# Nanobody replacements against a META domain-containing protein

Target, a META domain-containing protein from Gulosibacter: MPRLPFVGRYVFSALAATAGFLFLTSCSAEEAAPVPSPHGFWGSEASDQPNLSFSGDTVHGTDGCNRLNGTWRHDVNDRIRFEEITSTRMHCDWVNTWLEELDTAVIHGDEMHVFNSSGVEIGTLTKN

Starting nanobody, numbered sequentially along the chain: EVQLVESGGGLVQAGGSLRLSCVASGITLSSYAQAWYRQPPGNERDWVATIQGGHTSYADSVKGRFTVSRDNAKNTLYLQMNSLEPEDTATYYCWDWDYNIWGQGTLVTVSS

Structure prediction before any mutation:
Amino acid sequence: MPRLPFVGRYVFSALAATAGFLFLTSCSAEEAAPVPSPHGFWGSEASDQPNLSFSGDTVHGTDGCNRLNGTWRHDVNDRIRFEEITSTRMHCDWVNTWLEELDTAVIHGDEMHVFNSSGVEIGTLTKN
Amino acid sequence: EVQLVESGGGLVQAGGSLRLSCVASGITLSSYAQAWYRQPPGNERDWVATIQGGHTSYADSVKGRFTVSRDNAKNTLYLQMNSLEPEDTATYYCWDWDYNIWGQGTLVTVSS
């Protein structure tokens, strides 16, 4: 949805264009912000820490215990939706494996906020 | 080349013990996880035990009976299996997290 209607009274004063052309031509359309891309690496490379790496439409990573693999896409409201995520299905009592419940995410600056299938934020991953 | 080779499987009576070995070559087993999985006949591959650093964990069905360990000098992962039950019959695989590779498996058959 292009943002720029609110001034929906850009009155079509196209008629004023003949005399006040200069100020009619200065109207600015509000440009939609670019959708943030998740491409790259998020989290930590430490063996017991979570991370995700995005490339194309694929995502790979770890919850600190298991390898995670799958795909992603943009969803409504600029959310990232994770799809068909597979896991090696081990249990590591010493690791908080919160990332294994991932379902969606949103990007805010250098942080990726991750949510489970109930819409509850389950954690964050810092870029790089 | 990089490979994992399991051995030590065989036929054993219920109540018996076996020790499986998984020798790594072409790599040194790292502080990332190594694990044992098993695939019973006609079923999916199931997780059995994991070792990562100094930590170990086990599936409920084997807890107290199986022990995973690693000998760094021999670059070898072990699975000591005690009090074996017919339900433990499966092909056992070792897996290395860092390289994401599997061995070819070793068959364990537990007869009643």

Every structure and outcome here was computed, and none was measured in an experiment.

## 1. Mutant Q52R

We began in the binder's CDR2, where Gln52 hydrogen-bonded to the backbone of target Ser47 and lay against target Trp94. With Q52R, predicted affinity fell sharply. No reliable complex emerged, perhaps because arginine's broad tip fitted poorly between those loops.

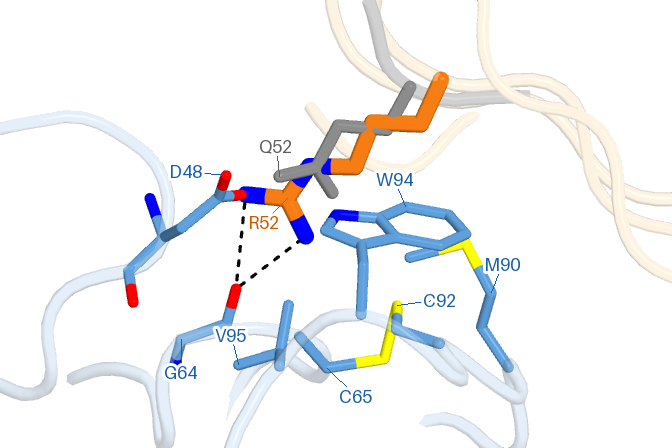
Q52R near target Asp48 and Trp94, with the old side chain gray, the new one orange and target residues blue. In every panel, a dashed line is a polar contact in that particular model; a bond that most other predictions lack is treated as absent in the text.

## 2. Mutant W95T

In CDR3, W95T replaced a tryptophan resting on target Arg67, Thr88 and Met90. The predicted effect was strongly negative. The binder's placement became uncertain, probably because threonine could not cover that much surface.

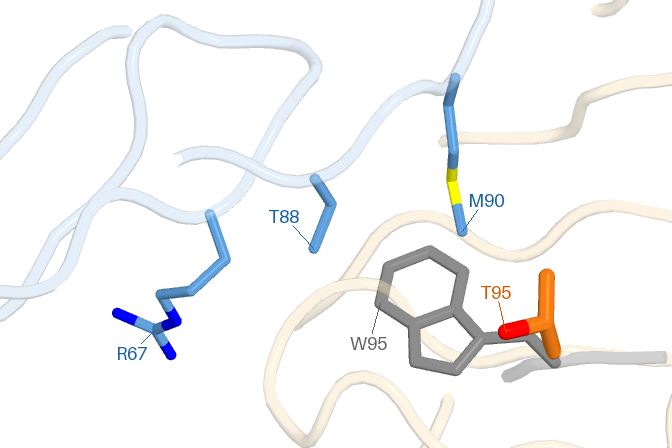
W95T with target Arg67, Thr88 and Met90.

## 3. Mutant S57L

Ser57, in CDR2, hydrogen-bonded to the backbone of target His91 and touched target Trp94. S57L was predicted to be highly deleterious. There was no dependable pose; leucine lacks the hydroxyl and may also have been too bulky.

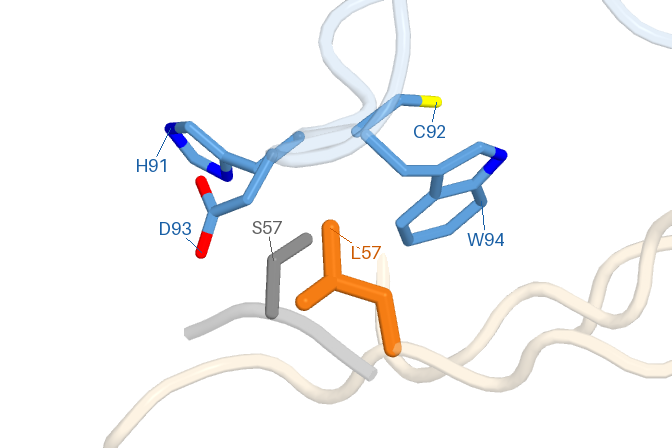
S57L beside target His91 through Trp94.

## 4. Mutant T50V

T50V changed a CDR2 threonine that sat against target Met90. Predicted affinity rose. Valine kept the contact with nearly the same shape, and a methyl in place of a hydroxyl likely suited the nonpolar methionine. This became the working design.

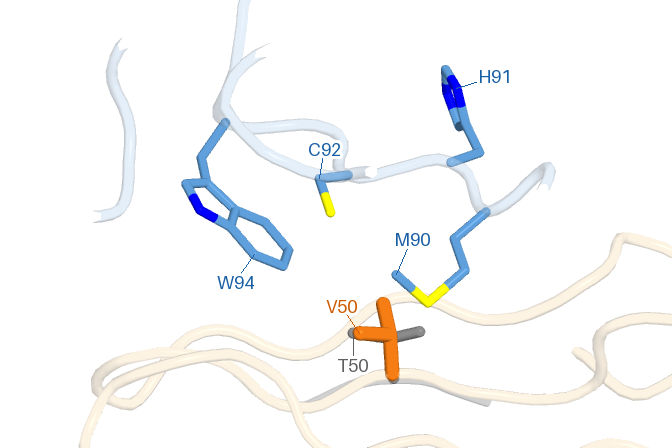
T50V with target Met90, His91, Cys92 and Trp94.

## 5. Mutant H55Y

Next came H55Y, at a CDR2 histidine leaning on target Trp94. Here the predicted effect was heavily negative. The complex could not be modelled with confidence, suggesting that an aromatic ring alone was not enough.

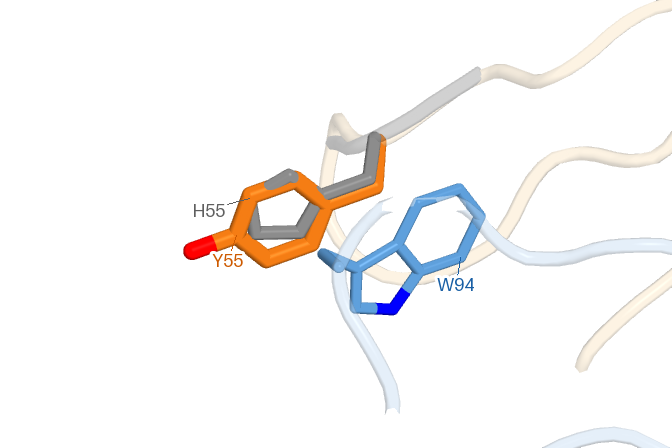
H55Y, overlaid on the earlier design's pose, with target Trp94.

## 6. Mutant W97Y

Trp97, in CDR3, covered target Thr62 and Arg67, and its backbone hydrogen-bonded to Arg67. W97Y lowered predicted affinity. Tyrosine preserved these contacts, although binder Tyr32 lost a hydrogen bond to the backbone of target Glu45. The smaller ring may have filled the site less well.

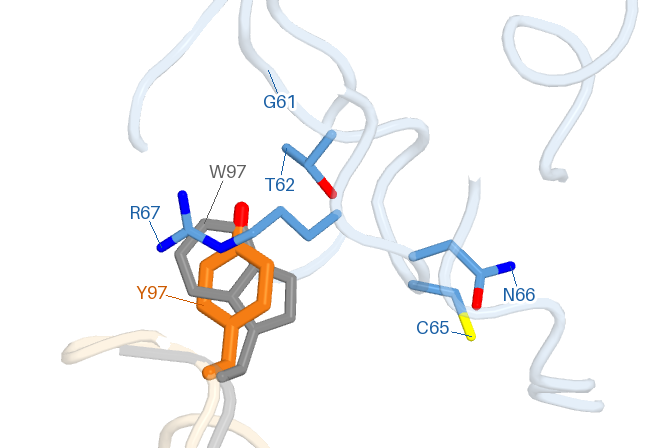
W97Y with target Thr62, Cys65 and Arg67.

## 7. Mutant A35L

Ala35, in CDR1, only grazed target Met90. A35L was predicted to be severely deleterious. No convincing pose remained, and leucine plausibly crowded either the methionine or the binder's own neighboring side chains.

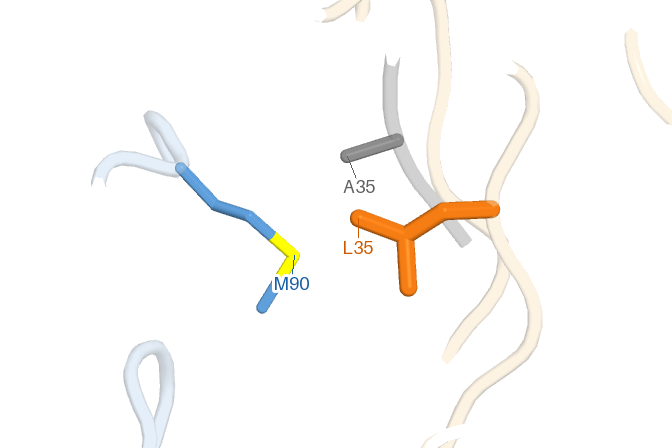
A35L with target Met90.

## 8. Mutant H55L

H55L put an aliphatic side chain where binder His55 met target Trp94. Predicted affinity dropped steeply. As with tyrosine, the pose was unreliable, so histidine seemed to offer something beyond nonpolar contact.

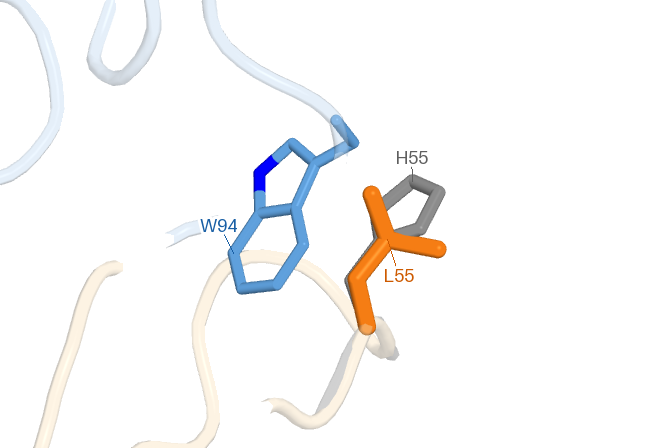
H55L, overlaid on the earlier design's pose, with target Trp94.

## 9. Mutant N100E

Back in CDR3, N100E replaced an asparagine touching target Arg67. The predicted effect was positive. Glutamate kept that contact, formed a salt bridge with Arg67 and hydrogen-bonded to target Asn69; its charge and extra reach probably explained the gain. Elsewhere, binder Trp97 gained a hydrogen bond to the backbone of target Cys65, while binder Gln52 lost one to the backbone of target Gly64. N100E joined the working design.

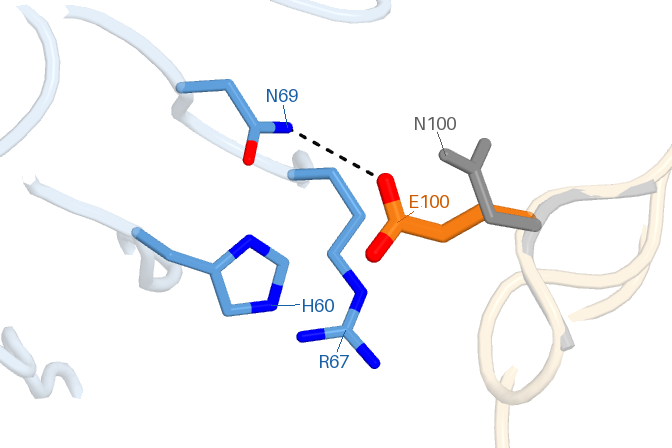
N100E with target His60, Arg67 and Asn69.

## 10. Mutant V50I

V50I lengthened the binder's valine against target Met90. It was predicted to be neutral. Isoleucine also reached target Cys92, but binder Tyr32 came away from target Ser47. The extra carbon apparently brought no net benefit, and valine stayed.

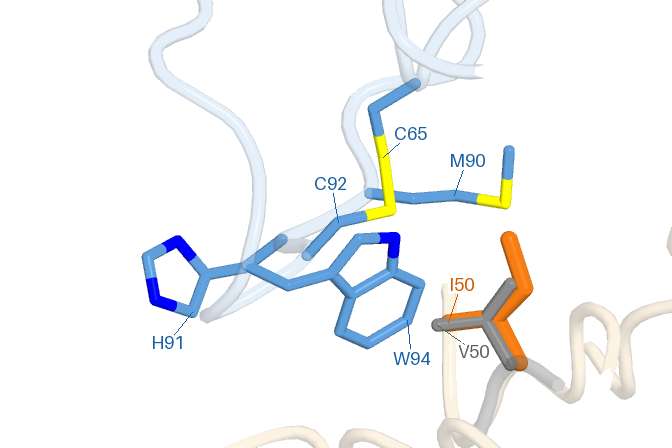
V50I with target Met90, Cys92 and Trp94.

## 11. Mutant A35F, Q52Y, T56M, W97L

This mutant combined A35F, Q52Y, T56M and W97L. Binder Ala35 had brushed target Met90, Gln52 had rested on target Trp94, and Thr56 had just reached it. Binder Trp97 had engaged target Thr62, Cys65 and Arg67. Predicted affinity plunged. No trustworthy complex formed; crowding at position 35 and losing the tryptophan were both plausible causes, but could not be separated.

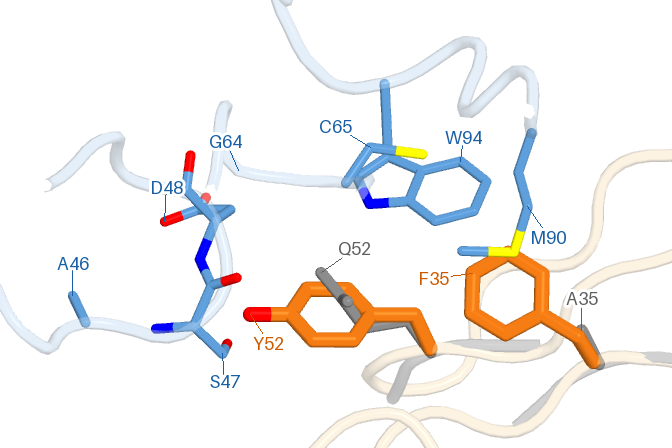
Q52Y and A35F, overlaid on the earlier design's pose, with target Asp48, Met90 and Trp94.

## 12. Mutant Y32D

In CDR1, Y32D replaced a tyrosine lying against target Ser47. Predicted affinity was essentially unchanged. Aspartate made no lasting target contact, and binder Gln52 gained a hydrogen bond to Ser47. Binder Tyr37 lost contact with target Met90, and binder Glu100 its hydrogen bond to target Asn69. The ring seemed dispensable, though the working design kept it.

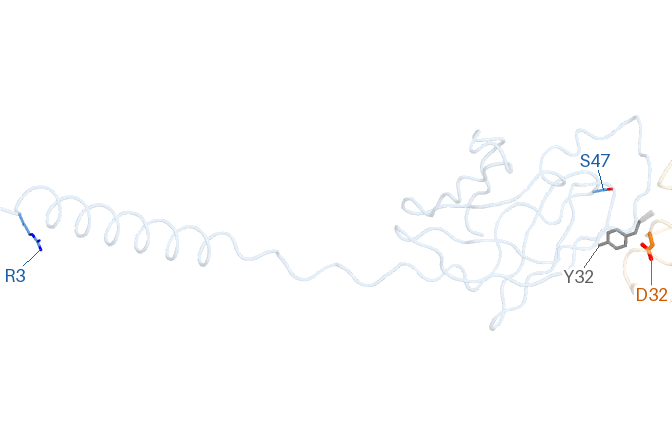
Y32D with target Arg3 and Ser47.

## 13. Mutant Y32Q, S57F, W97F, D98N

Here Y32Q, S57F, W97F and D98N came together. Binder Tyr32 had touched target Ser47, and Ser57 target His91 and Trp94. Binder Trp97 had met target Thr62, Cys65 and Arg67, while the Asp98 backbone hydrogen-bonded to Arg67. The combination was predicted to be strongly deleterious. It gave no credible pose. Position 57 had already rejected bulk, but no replacement could be singled out.

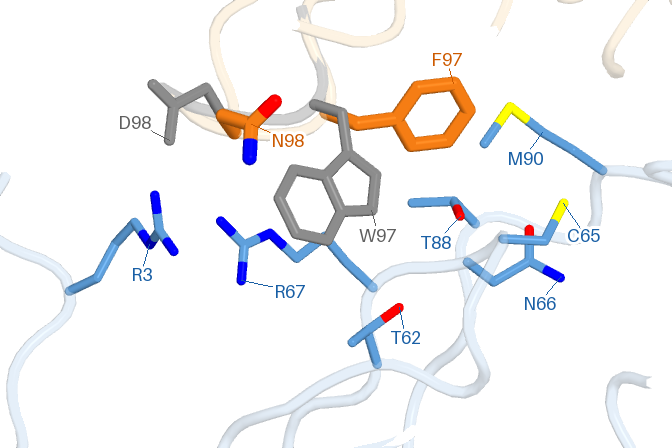
W97F and D98N, overlaid on the earlier design's pose, with target Thr62, Cys65 and Arg67.

## 14. Mutant S57T

S57T added a methyl to the binder serine beside target His91 and Trp94. The predicted effect was sharply negative. The pose became uncertain even with a hydroxyl retained, so this spot probably had little room for anything larger than serine.

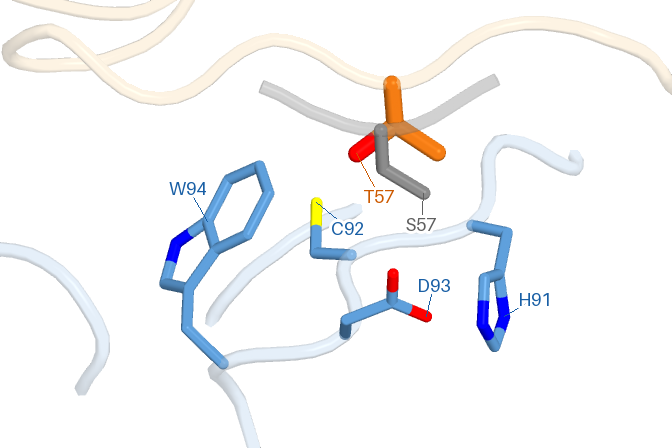
S57T beside target His91 through Trp94.

## 15. Mutant Q34G, V50T, W97F, E100N

The next replacements were Q34G, V50T, W97F and E100N. Binder Gln34 had no persistent target contact, and Val50 touched target Met90. Binder Trp97 met target Thr62, Cys65 and Arg67, and Glu100 paired with target Arg67 and Asn69. Predicted affinity fell a long way, with no dependable complex. Both earlier gains had been reversed, but the starting design had docked without them, so Q34G or W97F likely contributed.

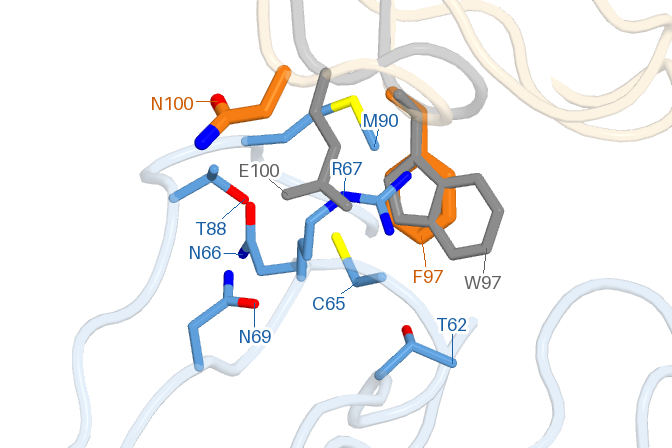
W97F and E100N with target Thr62, Cys65, Arg67 and Asn69.

## 16. Mutant H55F

H55F offered target Trp94 a phenyl ring in place of binder His55. This was predicted to be very deleterious. Again the binder could not be placed reliably. Histidine's compact, polar ring may have mattered, though the contacts did not reveal why.

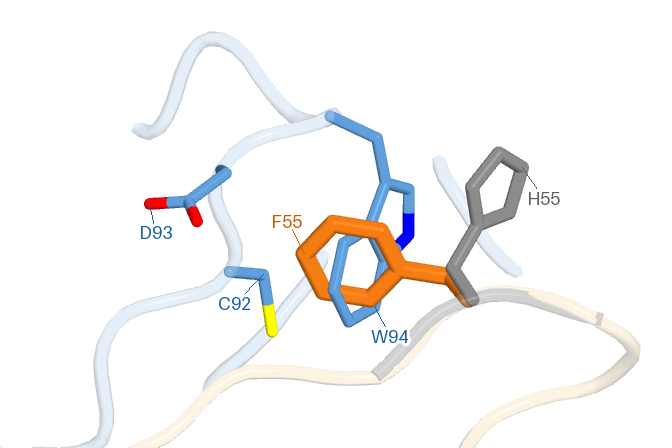
H55F, overlaid on the earlier design's pose, with target Cys92, Asp93 and Trp94.

## 17. Mutant Y32Q, Q34M, Q52K, T56S

Y32Q, Q34M, Q52K and T56S were made at once. Binder Tyr32 had touched target Ser47, while Gln34 had no regular partner. Binder Gln52 had lain on target Trp94, which Thr56 only skimmed. The predicted effect was positive, and all four entered the working design.

Gln32 and Met34 made no stable target contact, and Ser56 still skimmed Trp94. Lys52 stayed on Trp94 and formed a salt bridge with target Asp48. That pairing was an attractive explanation, but Q52K was never tested alone. Since arginine had been strongly deleterious in the predictions for the starting design, any benefit probably depended on lysine's slimmer shape or the other replacements as well as charge.

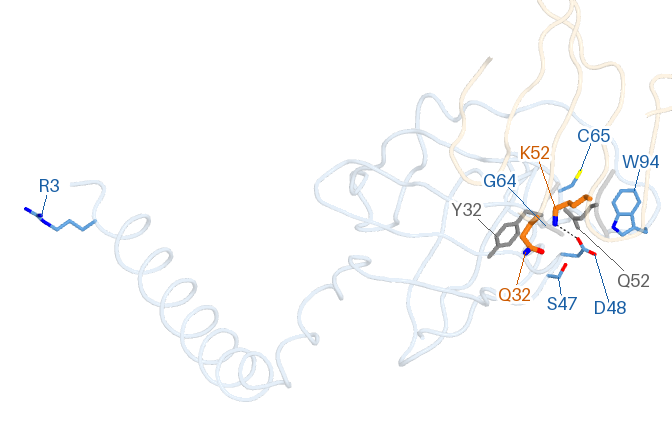
Q52K and Y32Q with target Ser47, Asp48 and Trp94.

## 18. Mutant V50A

V50A shortened the binder's valine against target Met90. Predicted affinity fell. Alanine hardly reached the methionine, and a new contact between binder Lys52 and target Cys65 apparently did not make up for the lost packing.

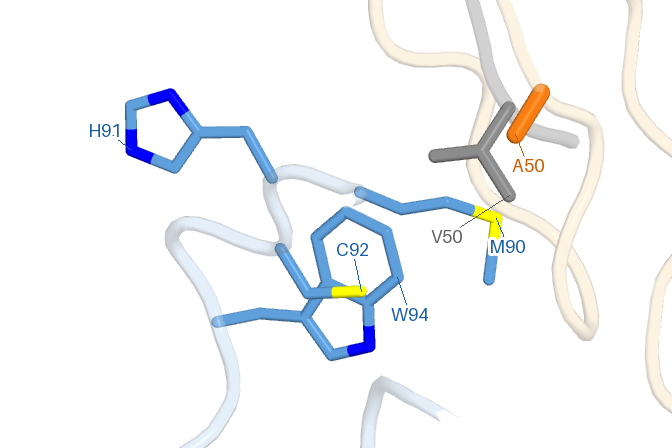
V50A with target Met90, His91, Cys92 and Trp94.

## 19. Mutant W97F

W97F, on its own, replaced the binder tryptophan that covered target Thr62 and Arg67 and hydrogen-bonded to Arg67 and the Cys65 backbone. The predicted effect was strongly negative, leaving no reliable pose. Phenylalanine is smaller and has no side-chain hydrogen-bond donor. Tyrosine, which has one, had cost less in an earlier design, so both size and polarity may have mattered.

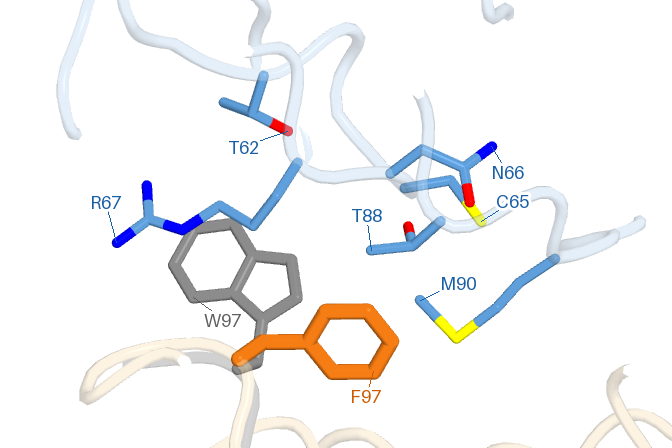
W97F, overlaid on the earlier design's pose, with target Thr62, Cys65 and Arg67.

## What the target wanted

The best design was mutant 17, carrying Y32Q, Q34M, T50V, Q52K, T56S and N100E. Its interface was modelled with confidence, and its predicted affinity was far above that of the start.

Final sequence: EVQLVESGGGLVQAGGSLRLSCVASGITLSSQAMAWYRQPPGNERDWVAVIKGGHSSYADSVKGRFTVSRDNAKNTLYLQMNSLEPEDTATYYCWDWDYEIWGQGTLVTVSS

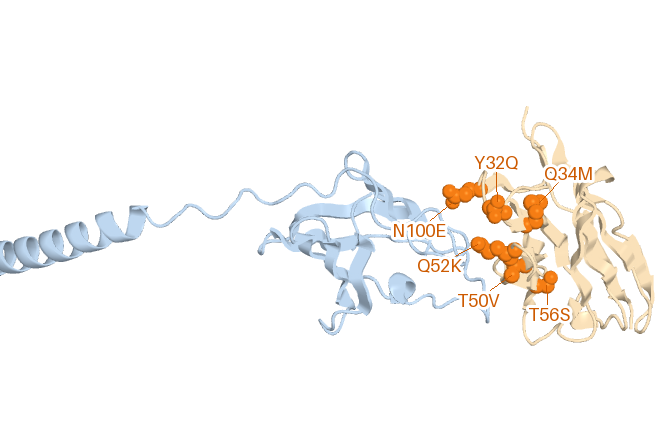
The final complex, with the target pale blue, the binder pale orange and side chains differing from the start as orange spheres.

Around target Arg67, the predictions favored tryptophans at binder positions 95 and 97 and glutamate at 100, supported by a backbone hydrogen bond from binder Asp98. At target Met90, they favored a medium-sized nonpolar residue at position 50, either valine or isoleucine. The binder's framework residues Tyr37, Arg45 and Trp47, never varied, held the target stretch from Thr88 to His91.

Around target Trp94, the predictions favored the binder's original His55 and Ser57, with lysine at 52 reaching target Asp48, although its individual contribution remained unproven. Binder position 32 seemed tolerant. What the predictions argued against was shrinking either CDR3 tryptophan, enlarging Ala35 or Ser57, replacing His55, or placing alanine at 50 or arginine at 52.